The target, a polyketide synthase from the Rhizobium/Agrobacterium group, or possibly one domain of it: MSDVQTKFSYAEAKTWLVEKFAYKLSVPASEIDVNKIFTDFGLDSTETLVLAGEMEQWLGFELPPTAMWYHPTIEKLANYLVEAKDLFEKGEL

The starting minibinder: HEEEEDEKERVVRRFVRRLKKEFKEFLKELKKSGKGDSLLELLREIFADLADAAEEVKEGINEEGIEKIMELVERLVEIIERVLEN

Backbone model:
Amino acid sequence: MSDVQTKFSYAEAKTWLVEKFAYKLSVPASEIDVNKIFTDFGLDSTETLVLAGEMEQWLGFELPPTAMWYHPTIEKLANYLVEAKDLFEKGEL
Amino acid sequence: HEEEEDEKERVVRRFVRRLKKEFKEFLKELKKSGKGDSLLELLREIFADLADAAEEVKEGINEEGIEKIMELVERLVEIIERVLEN
Repeated sequence: MSDVQTKFSYAEAKTWLVEKFAYKLSVPASEIDVNKIFTDFGLDSTETLVLAGEMEQWLGFELPPTAMWYHPTIEKLANYLVEAKDLFEKGEL
Repeated sequence: HEEEEDEKERVVRRFVRRLKKEFKEFLKELKKSGKGDSLLELLREIFADLADAAEEVKEGINEEGIEKIMELVERLVEIIERVLEN
């Protein structure tokens, strides 16, 4: 059993992120712009770091702590999560 | 309340520790490669500021301290991307 939470699609990763941001911001998921840069959402810095930790728990593996800066929108980050999963499964992350 | 605040503190401290490790390793590799010599001193200065901000956050977690750390990370990432582009 090499993967705990690693069977997800881009769509599932994107949905998880949209719902998490919507919850943290107390807005409907429909108001979340997947192309907005994270710093423009208005989530405070501490809560952003908490979200990042929750993301790693959901994934079941660690990401580089800088992942949200190199992939600064929900769309970009969701794409990266799928790539990171593939690399993790290969032992290359 | 207390368990929730302990969790946030644990998350932040772990993030800060891992962040310092990532940039320290990057700077060591950059120095060995010889790339980005003109930017290396700037990166060292920003990393030193990051390390100082990280020490202040270790003494007490607060939003202003975390915001400072995140601003320094943004600057480091921007410069690193420029170095890697050549």

The site on the target includes a helical stretch from Ser45 to Glu56, the loop residues Asp44 and Glu62 to Thr66, and the helical pair Trp69 and Tyr70. The binder meets it with its first and third helices.

All structures and outcomes here come from computer prediction, with nothing measured in an experiment. Each step makes mutations in the binder and compares the result with the reference, the best design so far, which at first is the starting sequence.

## Step 1: positions 66, 74 and 81

Do Ile66→Tyr, Glu74→Gly and Glu81→Gln cost any predicted binding?

Yes, a great deal. In the binder's third helix, Ile66 lies against the target's Ser45, Thr46 and Leu49, whereas tyrosine keeps only Thr46. Gly74 all but loses the target's Trp69, while Gln81 still meets its Tyr70. Poorer packing and a helix-weakening glycine may both contribute. The starting design remains the reference.

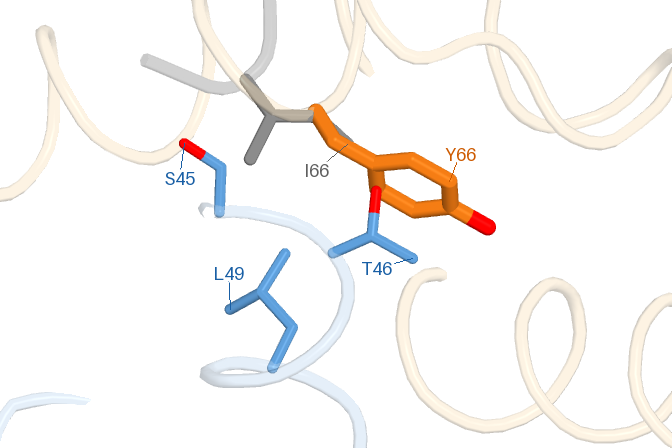
Ile66→Tyr beside the target's Ser45, Thr46 and Leu49, with the old side chain gray, the new one orange and target residues blue. Throughout, dashed lines are the polar contacts of just the one model drawn; the discussion ignores those that don't recur across predictions.

## Step 2: positions 12, 18 and 80

Is predicted binding up, down or flat after Val12→Thr, Arg18→Gln and Ile80→Tyr?

Far down, with no reliable placement of the binder. Val12 and Ile80 only graze the target, but Arg18, in the first helix, forms salt bridges with the target's Glu56 and Glu62 and hydrogen-bonds to its Leu63 backbone. Neutral glutamine cannot replace that charge, though the other mutations may share the blame.

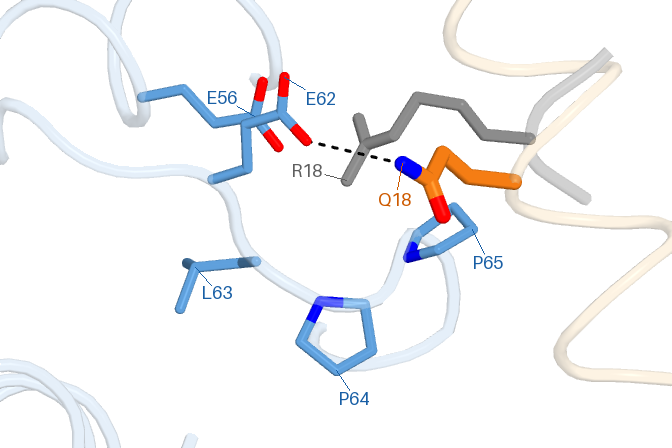
Arg18→Gln with the target's Glu56 and Glu62 to Pro65.

## Step 3: position 8

Does Lys8→Phe strengthen predicted binding?

No, it gets much weaker. The first-helix lysine pairs with the target's Glu47, and phenylalanine trades that salt bridge for packing on the target's Thr46 and Val50. The binder's Glu63 also loses contacts with the target's Asp44 and Ser45. Added hydrophobic contact seems a poor substitute for these polar interactions.

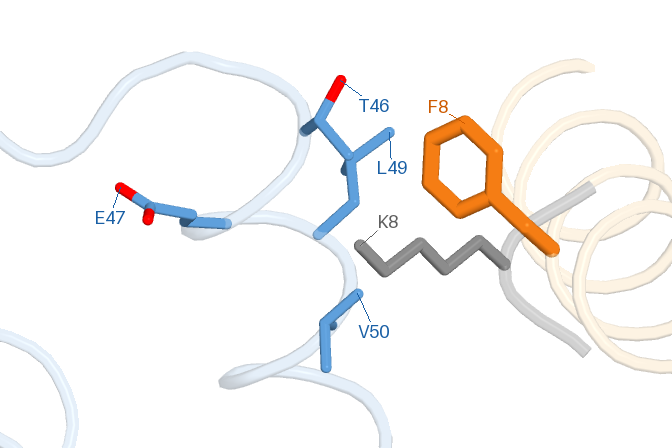
Lys8→Phe with the target's Thr46, Glu47, Leu49 and Val50.

## Step 4: position 15

What does Phe15→Gly do to predicted affinity?

It lowers it sharply, and the complex can no longer be modelled with confidence. From the first helix, Phe15 reaches the target's Leu49, Pro65 and Trp69. Glycine removes the ring and favors a helix less, so this position probably anchors the binder on that hydrophobic patch.

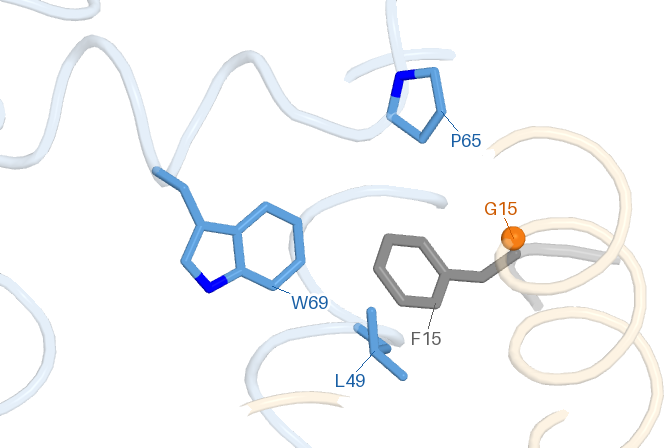
Phe15→Gly with the target's Leu49, Pro65 and Trp69.

## Step 5: positions 15, 70 and 80

Is there a cost in predicted binding for Phe15→Asp, Met70→Trp and Ile80→Tyr?

Yes, a large one, and no dependable pose emerges. Aspartate would put a charge on the hydrophobic patch that the binder's Phe15 covers. Tryptophan may be too bulky where the binder's Met70 fits against the target's Ser45, Thr48 and Trp69. Neither effect can be separated from the change at peripheral position 80.

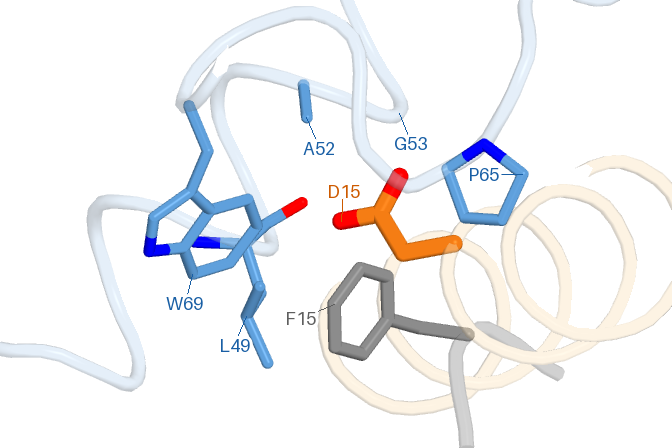
Phe15→Asp, laid onto the earlier design's pose, with the target's Leu49, Ala52, Gly53, Pro65 and Trp69.

## Step 6: positions 18, 80 and 81

Up, down or flat: where does predicted binding go after Arg18→Tyr, Ile80→Ala and Glu81→Asp?

Steeply down, with the binder's position left uncertain. Tyrosine cannot reproduce Arg18's salt bridges to the target's Glu56 and Glu62. The other mutations shorten side chains near the target's Tyr70, so losses at either place could be responsible.

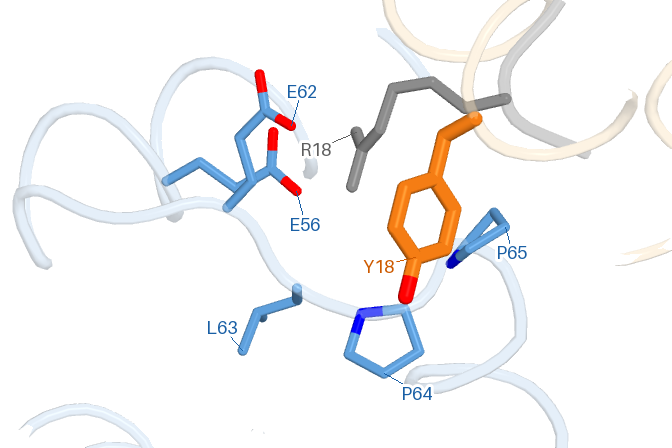
Arg18→Tyr with the target's Glu56 and Glu62 to Pro65.

## Step 7: position 19

Does Leu19→Ile make the modelled binding stronger?

Yes, it strengthens it. Leucine, in the first helix, touches the target's Pro65, and isoleucine reaches both Pro65 and Thr66. The binder's Lys8 also picks up packing on the target's Thr46. Branching closer to the backbone may fit this loop better while keeping the side chain hydrophobic. This design becomes the reference.

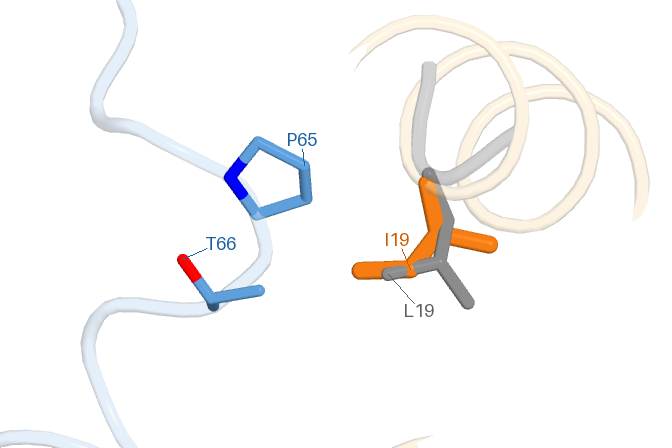
Leu19→Ile with the target's Pro65 and Thr66.

## Step 8: positions 22, 70 and 74

What happens to predicted affinity with Glu22→Lys, Met70→Ala and Glu74→Phe?

It falls a long way, and no convincing complex forms in the prediction. In the reference, the binder's Glu22 hydrogen-bonds to the target's Thr66, Met70 spans its Ser45, Thr48, Leu49 and Trp69, and Glu74 leans on Trp69. Charge reversal, a gap left by alanine and a bulky new ring are all plausible causes.

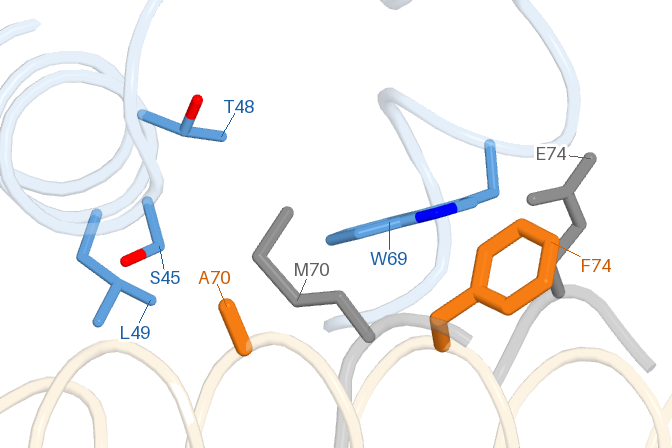
Met70→Ala and Glu74→Phe with the target's Ser45, Thr48, Leu49 and Trp69.

## Step 9: position 80

Does Ile80→Val cost anything in predicted binding?

Yes, some is lost. Either third-helix side chain merely brushes the target's Tyr70. Contact with the target's Thr66 shifts from the binder's Ile19 to its Val77, but the contacts offer no clear explanation. The Leu19→Ile design stays the reference.

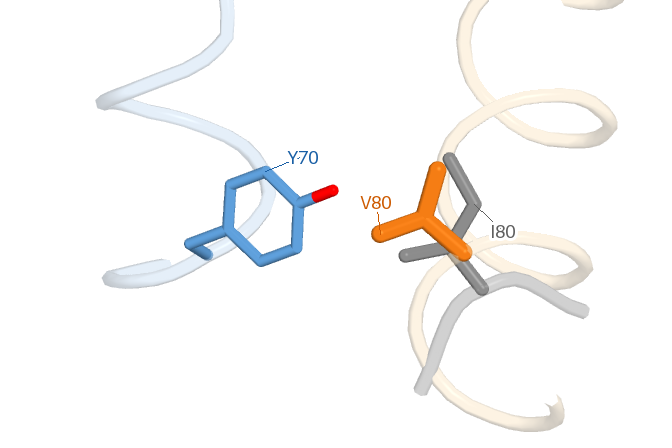
Ile80→Val with the target's Tyr70.

## Step 10: position 70

Is computed binding up, down or flat after Met70→Leu?

Essentially flat. Leucine keeps methionine's contacts with the target's Ser45, Leu49 and Trp69 but misses Thr48, and the binder's Lys8 slips off the target's Thr46. A hydrophobic side chain of similar size appears sufficient here. The reference keeps Met70.

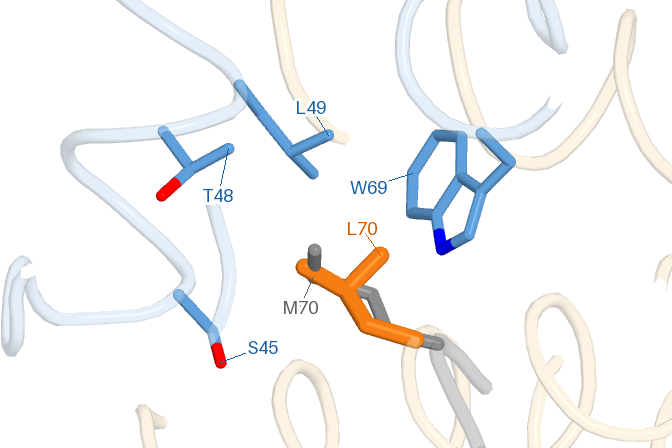
Met70→Leu with the target's Ser45, Thr48, Leu49 and Trp69.

## Step 11: positions 15, 74 and 81

Do Phe15→Tyr, Glu74→Ser and Glu81→Met strengthen predicted binding?

Yes, they do. Tyr15 still covers the target's Leu49 and Pro65, gives up Trp69 for Ala52, and adds a hydrogen bond to the Pro65 backbone. Ser74 hydrogen-bonds to the target's Trp69 where glutamate only packed, and Met81 keeps the contact with its Tyr70.

Nearby, the binder's Val12 and Ile66 gain the target's Leu49 and Ile19 gains Trp69, while Val11 loses Leu49 and Arg14 loses its salt bridge to the target's Glu56. Tyrosine's hydroxyl may help, as may removing negative charges opposite an acidic target, but no mutation is tested alone. All three enter the new reference.

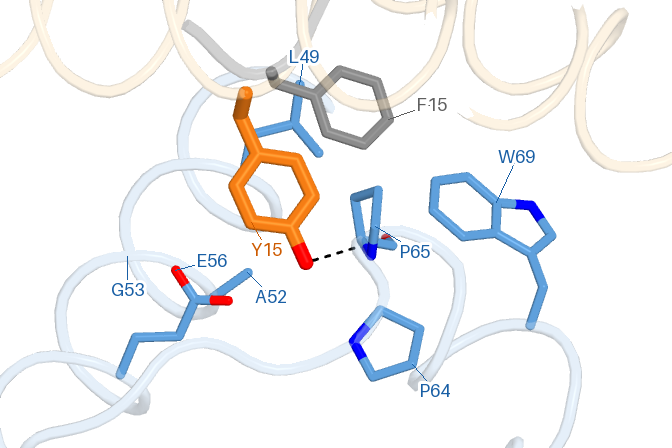
Phe15→Tyr with the target's Leu49, Ala52, Gly53, Glu56, Pro64, Pro65 and Trp69.

## Step 12: position 61

What does Ile61→Phe do to predicted affinity?

It leaves it about unchanged. Isoleucine, in a binder loop, has no lasting contact with the target, whereas phenylalanine reaches the target's Thr46. However, the binder's Glu63 stops packing on the target's Ser45, and Ile66 leaves Leu49, so gains and losses may cancel. The reference keeps Ile61.

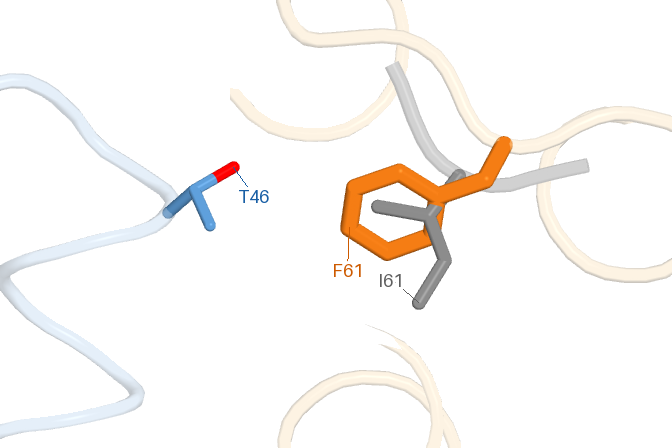
Ile61→Phe with the target's Thr46.

## Step 13: positions 15, 19 and 67

Do Tyr15→Phe, Ile19→Phe and Glu67→Lys come at a cost to predicted binding?

Yes, a heavy one. Phe15 regains the target's Trp69 but loses Ala52 and the hydrogen bond to Pro65. Phe19 touches the target's Thr66 in place of Pro65 and Trp69, while residue 67 hardly meets its Ser45 in either form. The binder's Lys8 also loses its salt bridge to the target's Glu47. Since Phe15 is tolerated in earlier references, an oversized ring at 19 is a reasonable but unproven suspect.

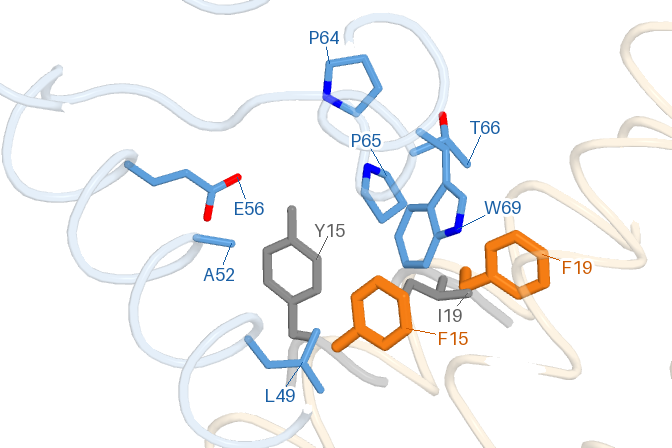
Tyr15→Phe and Ile19→Phe with the target's Leu49, Ala52, Glu56, Pro64, Pro65, Thr66 and Trp69.

## Step 14: positions 19, 63 and 73

Does predicted binding go up, go down or stay flat after Ile19→Phe, Glu63→His and Val73→Tyr?

It goes far down, leaving no trustworthy pose. Although close to the target's like-charged Asp44, the binder's Glu63 hydrogen-bonds to the Ser45 and Thr46 backbone and to Thr46's side chain. Carboxylates suit such helix starts, and histidine probably does not substitute. Rings at 19 and 73 could also crowd the target's Trp69, which both original side chains touch.

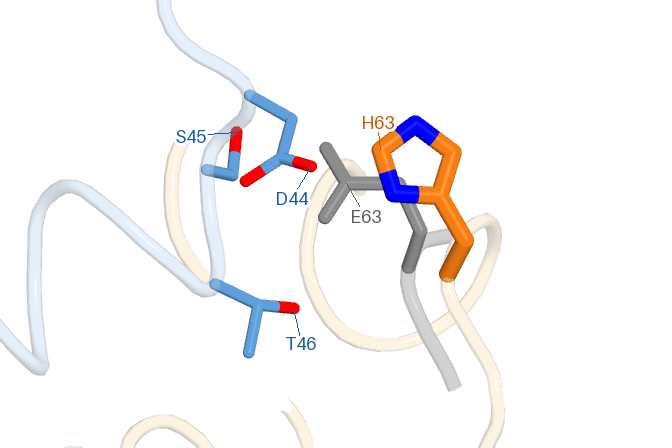
Glu63→His, laid onto the earlier design's pose, with the target's Asp44, Ser45 and Thr46.

## Step 15: position 77

Is binding predicted to strengthen with Val77→Ala?

No, it weakens. Both valine and alanine contact the target's Trp69 and Tyr70 from the third helix, so the partners alone do not explain the loss. Alanine presumably covers less of those rings. The reference keeps Val77.

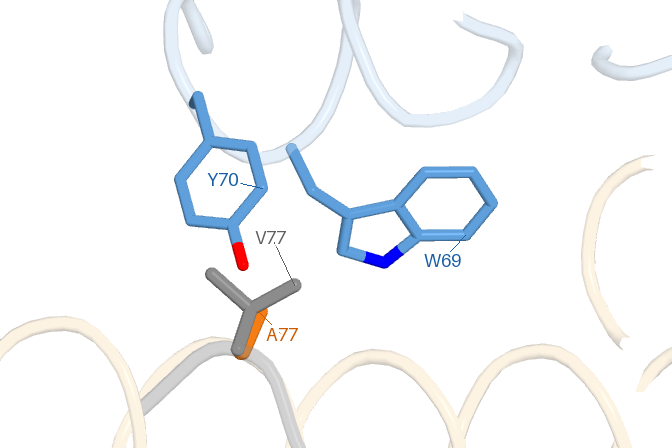
Val77→Ala with the target's Trp69 and Tyr70.

## Step 16: positions 15, 18 and 63

How do Tyr15→Phe, Arg18→Gln and Glu63→Leu affect predicted affinity?

They lower it. Phe15 lacks the hydrogen bond to the target's Pro65. Gln18 retains only packing on Pro65, losing the salt bridges and the bond to the target's Leu63 backbone. The binder's Leu63 makes no stable contact where glutamate held the target's Ser45 and Thr46. The lost polar interactions probably add up, although the binder still docks, perhaps helped by its Arg14 regaining the target's Glu56.

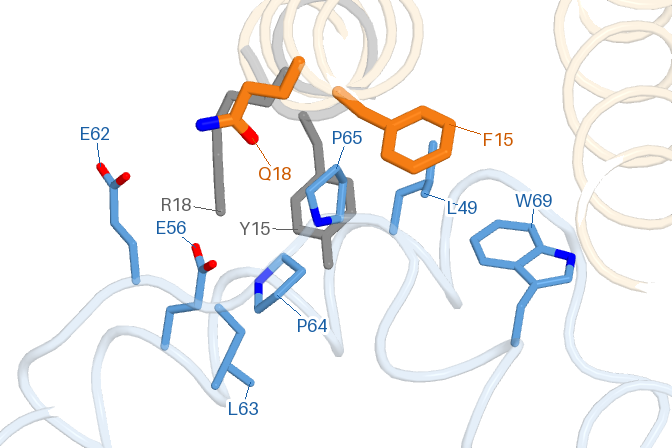
Tyr15→Phe and Arg18→Gln with the target's Leu49, Glu56, Glu62 to Pro65 and Trp69.

## Step 17: positions 14, 18 and 22

Is any predicted binding sacrificed by Arg14→Leu, Arg18→Tyr and Glu22→Leu?

Yes, much of it, and the binder finds no well-defined position. These first-helix mutations remove the arginines that pair with the target's Glu62, along with Arg18's link to Glu56 and Glu22's hydrogen bond to the target's Thr66. Largely hydrophobic replacements likely leave this polar edge without partners.

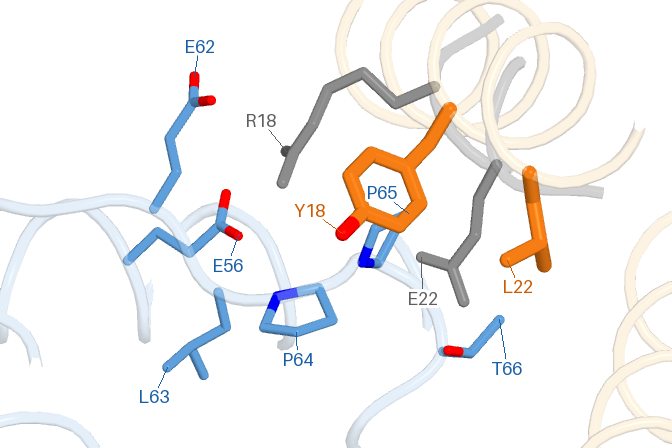
Arg18→Tyr and Glu22→Leu, laid onto the earlier design's pose, with the target's Glu56 and Glu62 to Thr66.

## Step 18: position 74

Is predicted binding up, down or flat after Ser74→Leu?

Roughly flat. Serine's hydrogen bond to the target's Trp69 gives way to leucine packing on the same residue. Either interaction seems adequate, which suggests that this hydrogen bond is not essential to the gain in step 11. The reference keeps Ser74.

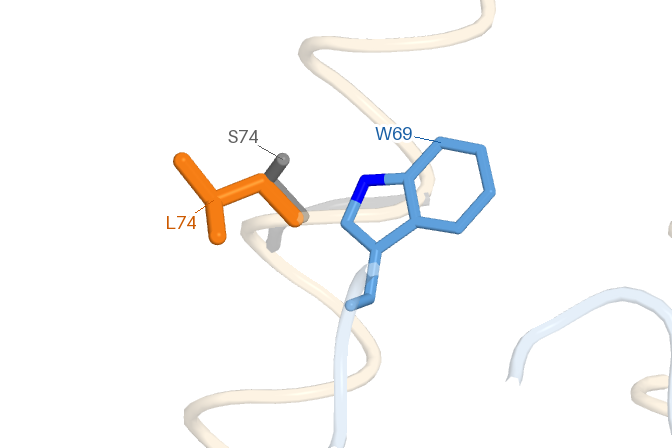
Ser74→Leu with the target's Trp69.

## What the predictions favor

The best design comes from step 11 and carries Phe15→Tyr, Leu19→Ile, Glu74→Ser and Glu81→Met. It is predicted to bind better than the starting design, with a confidently modelled interface.

Its sequence: HEEEEDEKERVVRRYVRRIKKEFKEFLKELKKSGKGDSLLELLREIFADLADAAEEVKEGINEEGIEKIMELVSRLVEIIMRVLEN

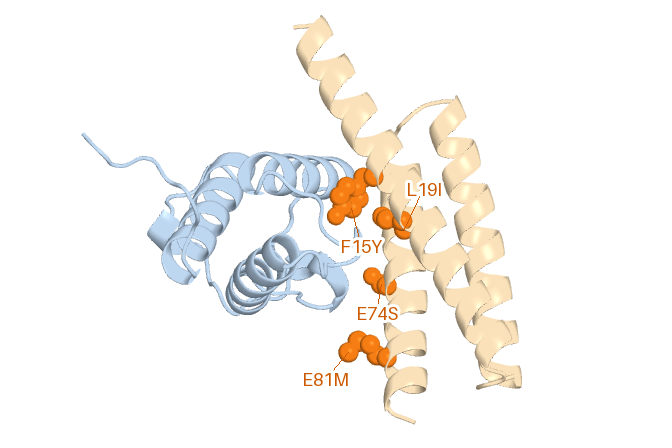
The final complex, with the target pale blue, the binder pale orange and side chains that differ from the start as orange spheres.

The predictions favor a hydrophobic center over the target's Leu49, Pro65 and Trp69. On the binder, that means an aromatic ring at 15, with tyrosine in the best design, isoleucine at 19, and methionine or leucine at 70. Ile66, Val73 and Val77 extend the packing along the third helix, ending with Met81 on the target's Tyr70. Position 74 accepts serine or leucine.

Around that center, they favor polar partners: the binder's Lys8 for the target's Glu47, Arg14 and Arg18 for its Glu62 and Glu56, Glu22 for its Thr66, and Glu63 for the helix start at Ser45 and Thr46. Only Lys8 is tested alone, so support for the others comes from combined mutations.

The predictions argue against removing the ring at 15, trading the charge at 8 for a ring, and trimming Val77 or Ile80. Less certainly, they disfavor losing the arginine at 18 and placing large rings at binder positions 19, 66, 70 or 73.